Interviewer: The target is a bacterial HD/PDEase domain-containing protein: MQPQTRPELRPTLPQWAVVTPERLEHIQRVAELAAAWAEKMVIPDSERHRWLRAVWLHDALRDAPLEELTRWASTTPGPPELRHGPASAARAKSEGEIDRGVLDAVRYHSIGLAEWDMVGRTLYCADFLEPGRNSDREWREELAQRFPDDSKGVLRQIAEVRLTRLIASRWPIPEPTYRFWNSLAAGASGSR

The starting design is a 92-residue minibinder: GNEELKKFIKKQSDLIRDYYDYPDDDYTGPLSKKGKTEKELEEIKEKARKEVKKFKEEIKDWLENKADELTEEEKLVLKIAYEIFEQILEHL

This is the structural model for those sequences.
């Protein structure tokens, strides 16, 4: 019997979080999906704890007013939706989080980072695939089921869809997003 | 004064939530295409453009004519908000 189905890893928003009830439900669903993946993939407890810390931090300031986002992410360029990841990472760091993999997962979770370890890759996928997403439910469910057996392929498919949406909407492509996609595309074609 | 600014900042946050749709996955605000004709969507976009343009002018008024009522942090927040609303208009 796997203990991760127990509330010992009960989701814990940081005390400084500013989220709506709906955002909390989203974070809970991301945590449940990541935990289910960790169980199926037989991920060591220490790594699973890293995944869940990143999940509970990633949207912690999602519903914070712009004033608070600016205080923690005043030097972050780009659109305001992209500030909550950097703001939460900066706040978490100031509160004692020292794990670069967790911080990078949180900071870049909306746009991707080529240098991510599995914490960032797992968060990115779970955030996109959690079962409360309103669109493409059957497709997202298929990807979520496949992640434990082909996390790299699932990651690439998600990145492709999100990049395609940026292009179709004529949004500028952030440099980390462009580098992230290239790292996934290069791995698919020329990996040794 | 301070209460007027607090209400203004609240409205700022509401408009950003309503009209800023970074192309991600689950935007459900007024600009959602779901269940709308092209004509209905364009009418909503036109309303949004007018509302955002008016709000940008109000931000300029605070920064140019009421600056002495603002802390440096408040000035930065308003300048960033102005930039955000420019991006919203570019994509409406």
């Amino acid at each position: 019997m796997q203990p991760q189905t127990r509330p010992e890893l009960r989701p814990t928003l940081p005390q400084w979080a500013v989220v709506t009830p709906e955002r909390l439900e989203h974070i809970q669903r991301v945590a449940e999906l990541a935990a289910a993946w960790a169980e199926k993939m037989v991920i060591p407890d220490s790594e699973r704890h890293r995944w869940l810390r990143a999940v509970w931090l990633h949207d912690a300031l999602r519903d914070a007013p712009l004033e608070e986002l600016t205080r923690w992410a005043s030097t972050t360029p780009g659109p305001p939706e992209l500030r909550h990841g950097p703001a939460s990472a900066a706040r978490a760091k100031s509160e004692g989080e020292i794990d670069r993999g967790v911080l990078d997962a949180v900071r870049y979770h909306s746009i991707g980072l080529a240098e991510w370890d599995m914490v960032g890759r797992t968060l990115y996928c779970a955030d996109f695939l959690e079962p409360g997403r309103n669109s493409d439910r059957e497709w997202r469910e298929e990807l979520a089921q496949r992640f434990p057996d082909d996390s790299k392929g699932v990651l690439r498919q998600i990145a492709e869809v999100r990049l395609t949406r940026l292009i179709a909407s004529r949004w500028p492509i952030p440099e980390p997003t462009y580098r992230f996609w290239n790292s996934l595309a290069a791995g698919a074609s020329g990996s040794r | 004064g301070n209460e007027e600014l607090k209400k203004f900042i609240k409205k700022q946050s509401d408009l950003i939530r309503d009209y800023y749709d970074y192309p991600d996955d689950d935007y459900t605000g007024p600009l959602s295409k779901k269940g709308k004709t092209e004509k209905e969507l364009e009418e909503i976009k036109e309303k949004a453009r007018k509302e955002v343009k008016k709000f940008k002018e109000e931000i300029k008024d605070w920064l140019e004519n009421k600056a002495d009522e603002l802390t440096e942090e408040e000035k930065l927040v308003l300048k960033i908000a102005y930039e955000i609303f420019e991006q919203i208009l570019e994509h409406l």

Where do they meet?

Designer: The binder loop from Tyr20 to Asp26 lies against the target's Leu82, Leu166 and Trp171 and nearby arginines. Binder helix 3 runs from the target's Arg71 past Leu66 to Trp171. All structures and binding effects here are computed, so experiments might disagree. Each mutant builds on the template, the best design so far.

Interviewer: The binder's Asp26 forms a salt bridge with target Arg133. What does Asp26Tyr do?

Designer: Predicted affinity falls, and the mutant has no reliable pose. Losing the negative charge is the likely cause.

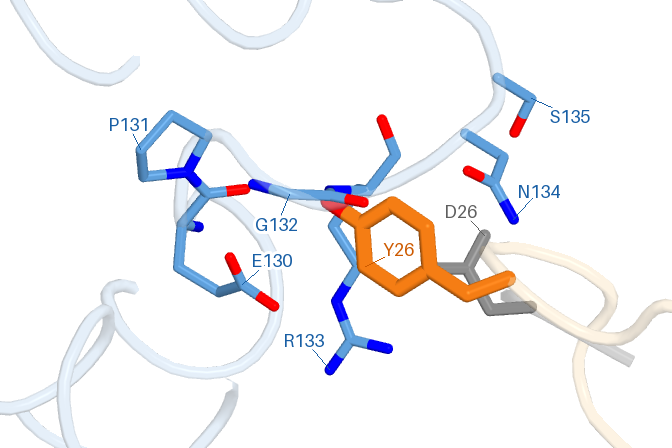
Asp26Tyr overlaid on the template's pose near target Arg133, with the old side chain gray, the new one orange and target residues blue. Here and below, any dashes link polar atoms that lie close in one sampled model; the text goes by what most predictions agree on, which may be fewer bonds.

Interviewer: Ser13 in binder helix 1 grazes target Pro65 and Leu66, while Ile80 in helix 3 rests on target Leu66, Thr70 and Arg83. What about Ser13Asp with Ile80Ala?

Designer: Computed binding goes up sharply, and this becomes the template. Asp13 still only grazes its neighbours, Ala80 just reaches Arg83, and the binder's Ile84 gains target Gly78 and Pro79. The helix may settle better, but neither substitution can be credited alone.

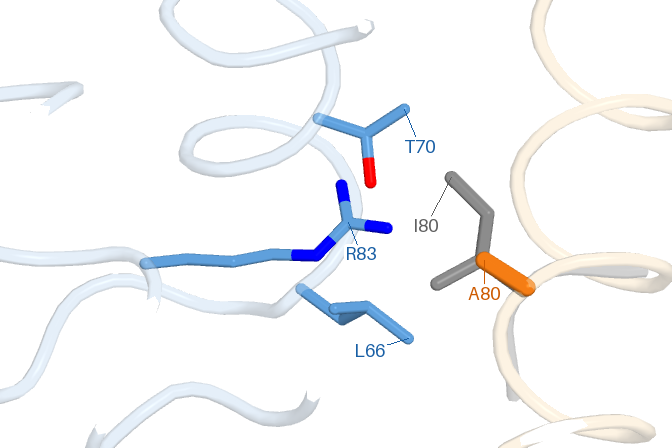
Ile80Ala beside target Leu66, Thr70 and Arg83.

Interviewer: Asp26 now pairs with target Arg23, Arg62 and Arg133. How does Asp26Tyr fare here?

Designer: Predicted affinity is far lower, again without a dependable pose. A neutral ring presumably cannot replace a carboxylate among arginines.

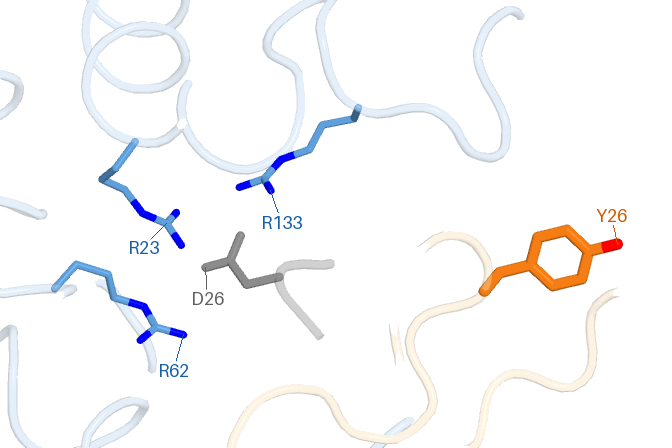
Asp26Tyr overlaid on the template's pose, with target Arg23, Arg62 and Arg133.

Interviewer: The loop's Pro23 sits against target Arg165, Leu166, Ser169 and Trp171. What if Pro23Tyr accompanies Asp26Ser at the arginine cluster?

Designer: The modelled interaction gets weaker. Tyr23 keeps Leu166, reaches target Leu82, Ser110, Ile111 and Arg162, and hydrogen-bonds to Thr177. Ser26 only hydrogen-bonds to Arg133. The new contacts apparently cannot repay the lost salt bridges and proline packing, though either substitution could be responsible.

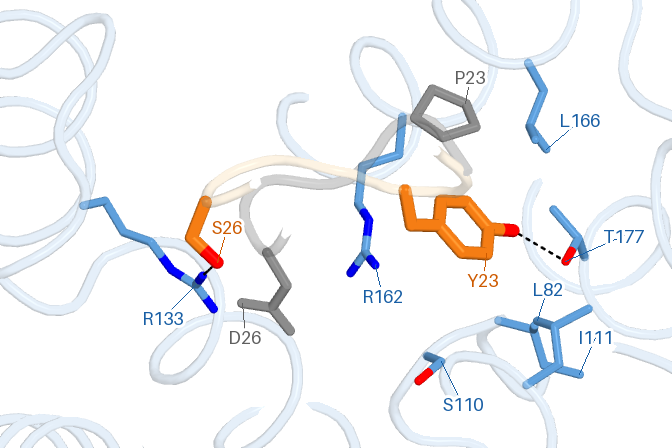
Pro23Tyr and Asp26Ser with target Leu82, Arg133, Leu166 and Thr177.

Interviewer: Tyr22, in the same loop, contacts target Leu82, Leu166 and Trp171. What follows from Tyr22Gln?

Designer: Predicted affinity falls steeply. Gln22 keeps only Trp171, suggesting that the leucines need a large hydrophobic partner.

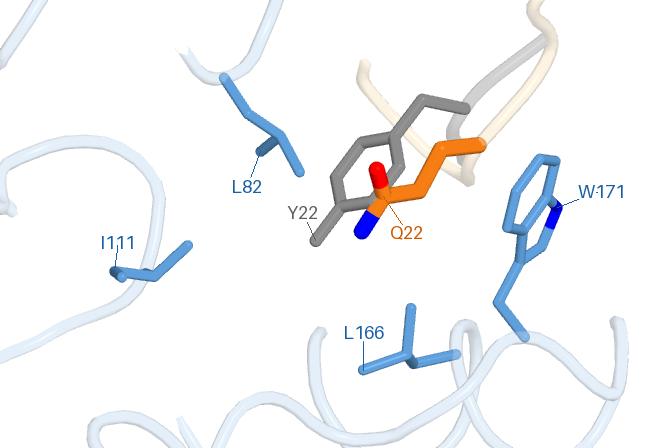
Tyr22Gln among target Leu82, Ile111, Leu166 and Trp171.

Interviewer: In helix 3, Gln87 brushes target Trp171. The binder's His91 lies against that ring and hydrogen-bonds to it and to target Ser169's backbone. And Gln87Val with His91Phe?

Designer: Computed binding goes down. Both new side chains contact Trp171, and Phe91 adds target Arg170, but the histidine's hydrogen bonds vanish. That loss may outweigh the packing, although the substitutions are not separated.

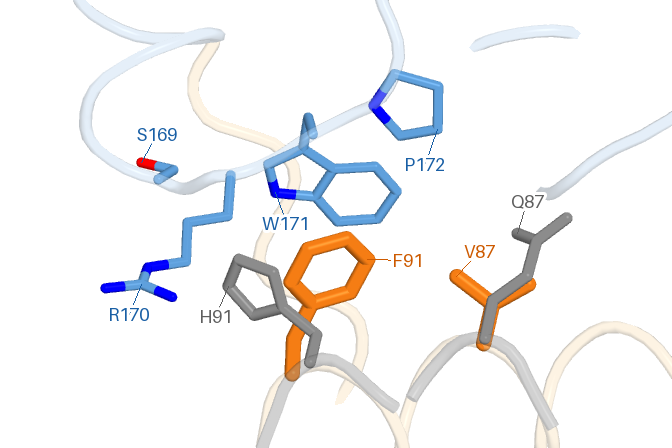
Gln87Val and His91Phe near target Ser169, Arg170 and Trp171.

Interviewer: Back at Tyr22, against the target's leucines and Trp171, what does Tyr22Trp do?

Designer: Predicted affinity rises, and Trp22 joins the template. It keeps those contacts and adds target Pro174, so the larger ring probably fills this hydrophobic patch more completely.

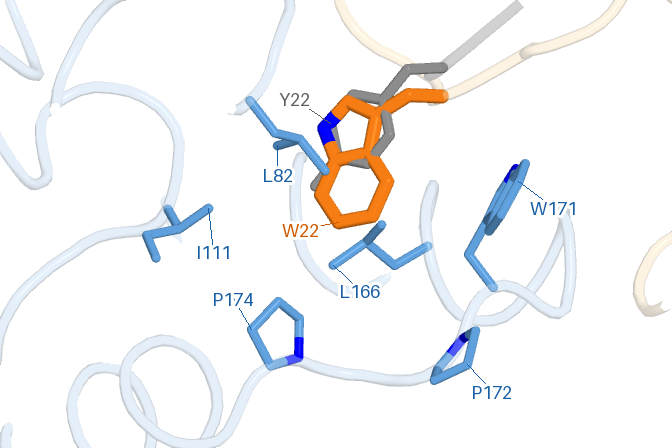
Tyr22Trp with target Leu82, Leu166, Trp171 and Pro174.

Interviewer: Pro23 still sits by target Leu166 and Trp171, and Ile84 covers target Leu66, Gly78 and Pro79. How about Pro23Leu with Ile84Met?

Designer: The modelled interaction gets much weaker, and no trustworthy pose emerges. Proline's rigidity or isoleucine's branched shape may be needed, but this pair cannot tell us which.

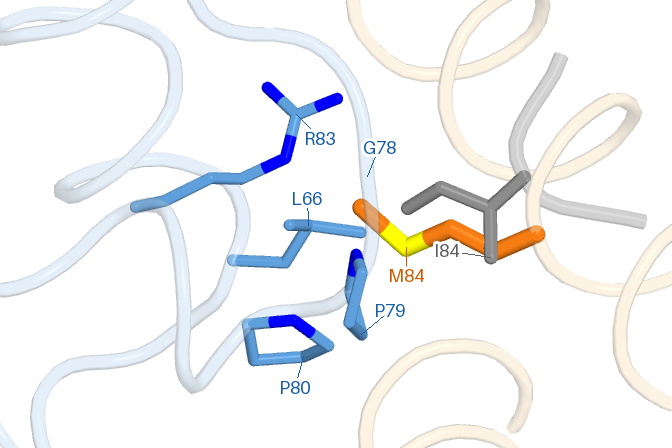
Ile84Met beside target Leu66, Gly78 and Pro79.

Interviewer: Ile9 in helix 1 has no consistent target contact. What happens with Ile9Phe?

Designer: Predicted affinity is higher, so Phe9 is carried forward. It only skims target Glu67, while the binder's Asp13 gains a hydrogen bond to target Leu66's backbone. The benefit may be indirect, since the ring's own contact explains little.

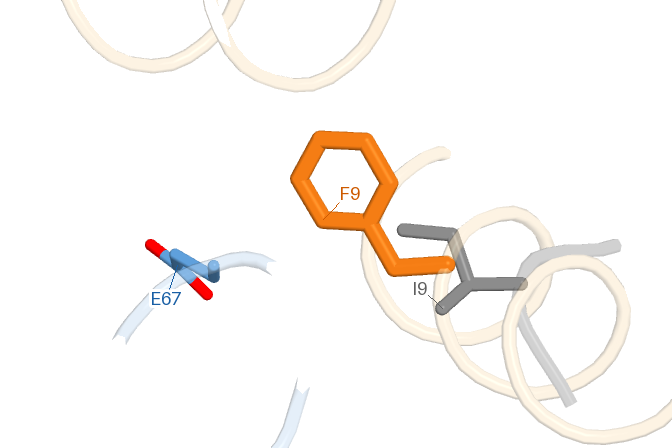
Ile9Phe near target Glu67.

Interviewer: What does Ile84Val do to the packing against target Leu66, Gly78 and Pro79?

Designer: Computed binding goes down a long way. Val84 retains Gly78 and Pro79 but loses Leu66. Being one carbon smaller, it seems unable to span the patch.

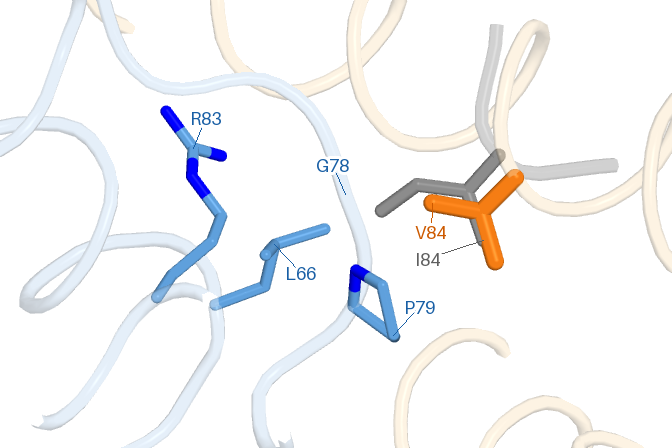
Ile84Val with target Leu66, Gly78, Pro79 and Arg83.

Interviewer: And Asp26Ile, where the aspartate bridges to the target's arginine cluster?

Designer: Predicted affinity is lower. Ile26 hardly reaches Arg23 and Arg133, and the binder's Asp25 also loses its salt bridge to Arg133. As with tyrosine and serine, the missing charge is a plausible cause.

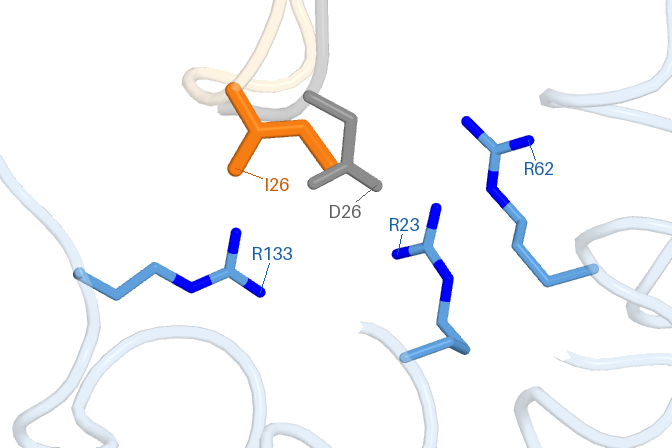
Asp26Ile among target Arg23, Arg62 and Arg133.

Interviewer: Asp13 touches target Pro65 and bonds to Leu66's backbone. Glu73 in helix 3 pairs with target Arg71 but lies near the like-charged target Glu67. What comes of Asp13Ser with Glu73Phe?

Designer: Predicted affinity falls greatly, and the binder cannot be placed with confidence. Losing the hydrogen bond, the salt bridge or both could account for it.

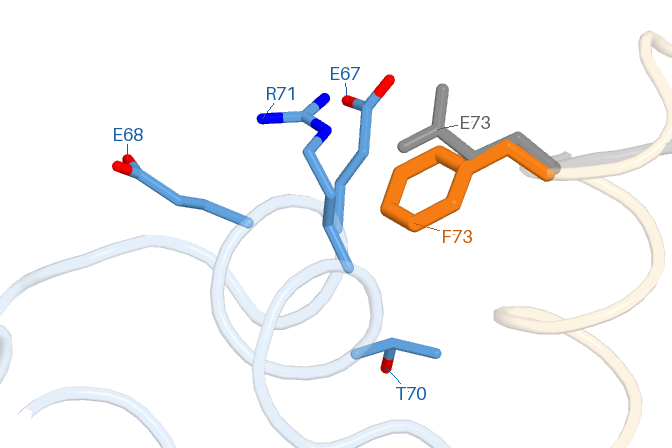
Glu73Phe overlaid on the template's pose, near target Glu67, Thr70 and Arg71.

Interviewer: Ile16 in helix 1 makes only glancing contact with target Leu66, Pro79 and Pro80. What about Ile16Met?

Designer: The modelled interaction gets far weaker. Met16 has no lasting target contact, the pose shifts, and the binder's His91 loses its bond to target Ser169. Isoleucine may help position the binder, as its light contacts alone don't explain so large an effect.

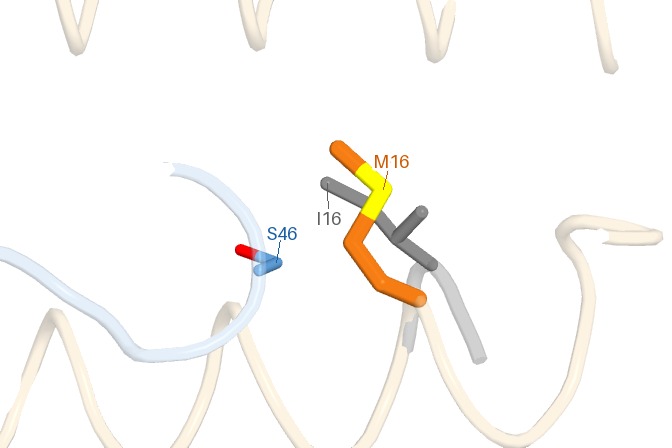
Ile16Met with the template binder overlaid on the mutant's pose, showing target Ser46.

Interviewer: Returning to Asp13, against target Pro65 and Leu66, how does Asp13Asn compare?

Designer: Computed binding is essentially unchanged, and the template keeps Asp13. Asn13 preserves both contacts and adds a hydrogen bond to target Glu67. Charge therefore seems dispensable here.

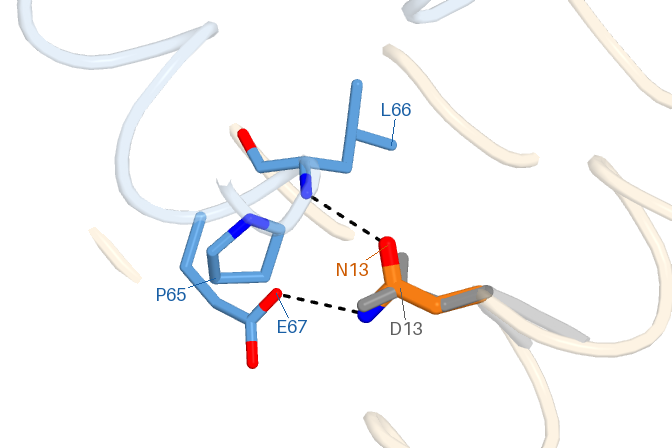
Asp13Asn beside target Pro65, Leu66 and Glu67.

Interviewer: What about Ile84Asn, on the target's Leu66, Gly78 and Pro79 patch?

Designer: Predicted affinity is much lower. Asn84 touches Gly78 and hydrogen-bonds to its backbone but loses Leu66 and Pro79, and the binder's Val77 also leaves Leu66. A polar bond appears to be a poor exchange for that hydrophobic cover.

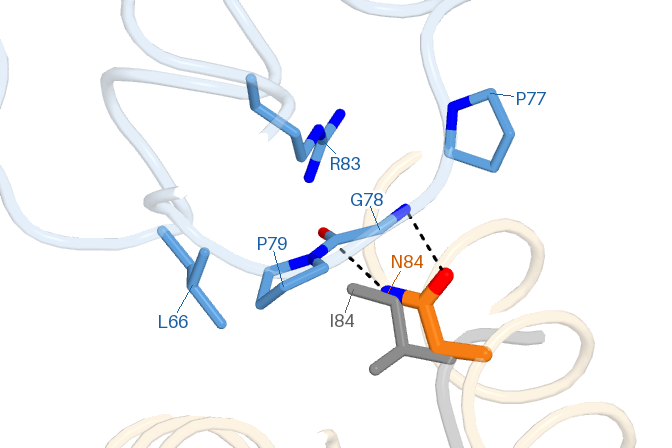
Ile84Asn with target Leu66, Gly78 and Pro79.

Interviewer: Glu73 sits by both Arg71 and Glu67 of the target. What does Glu73Met do alone?

Designer: Computed binding goes down heavily, leaving no convincing pose. The attraction to Arg71 probably outweighs any repulsion from Glu67, which would also fit the mutant containing Glu73Phe.

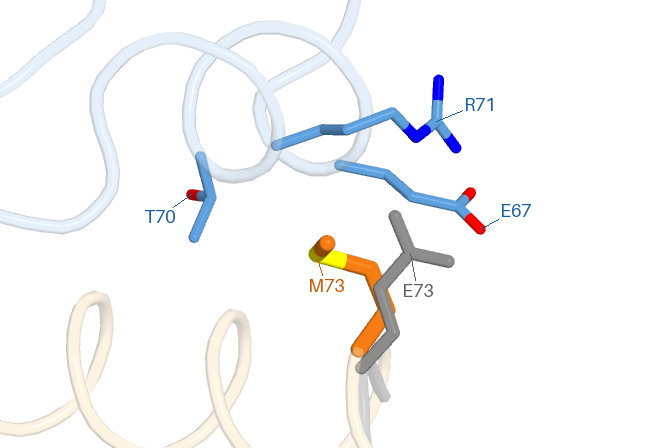
Glu73Met overlaid on the template's pose, with target Glu67, Thr70 and Arg71.

Interviewer: The binder's Pro23 and His91 both contact target Ser169 and Trp171. How does Pro23Phe with His91Arg fare?

Designer: The modelled interaction gets weaker. Phe23 keeps only target Leu166, and Arg91 rests on Trp171 without the histidine's hydrogen bonds. The binder's Asp21 loses its bonds to Trp171, and its Asp25 loses the bridge to Arg133. The loop seems disturbed, though neither substitution is isolated.

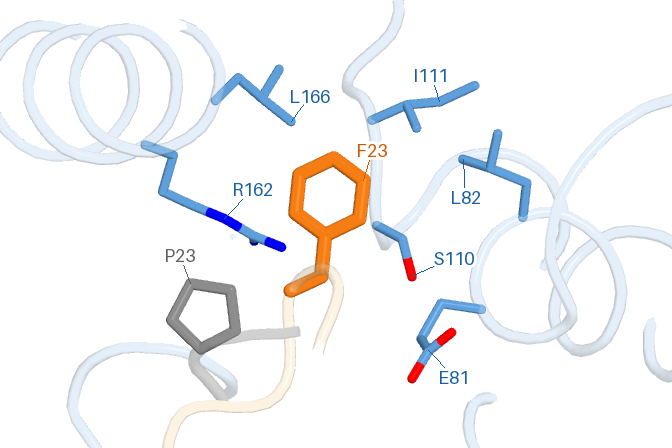
Pro23Phe with the template binder overlaid on the mutant's pose, near target Leu82, Arg162 and Leu166.

Interviewer: Which design comes out best?

Designer: The one carrying Ile9Phe, Ser13Asp, Tyr22Trp and Ile80Ala. Its predicted affinity is far higher than the starting design's, and its interface is modelled with confidence.

Its sequence is: GNEELKKFFKKQDDLIRDYYDWPDDDYTGPLSKKGKTEKELEEIKEKARKEVKKFKEEIKDWLENKADELTEEEKLVLKAAYEIFEQILEHL

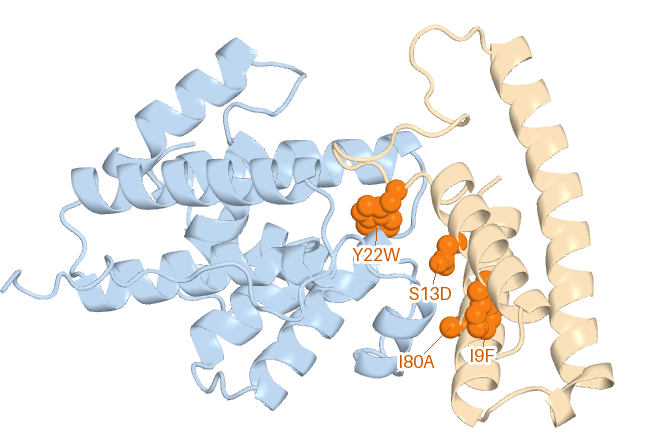
The final complex, with the target pale blue, the binder pale orange and side chains that differ from the start as orange spheres.

Interviewer: So what does this target want from a binder?

Designer: In the binder loop, the predictions favor a large aromatic at 22, preferably tryptophan, against target Leu82, Leu166, Trp171 and Pro174. They also favor aspartate at 26, facing the target's arginines alongside the binder's Asp25.

In helix 3, they favor glutamate at 73 for target Arg71, and isoleucine at 84 to span target Leu66, Gly78 and Pro79. In helix 1, phenylalanine at 9 and isoleucine at 16 are preferred despite little direct contact, while aspartate or asparagine at 13 can bond to target Leu66's backbone. The binder's Pro23, Ala80 and His91 look worth keeping, though their evidence comes only from paired substitutions.

The predictions argue against removing the charge at 26 or 73, putting smaller or more polar side chains at 22 or 84, and assuming that a residue with little target contact is free to change.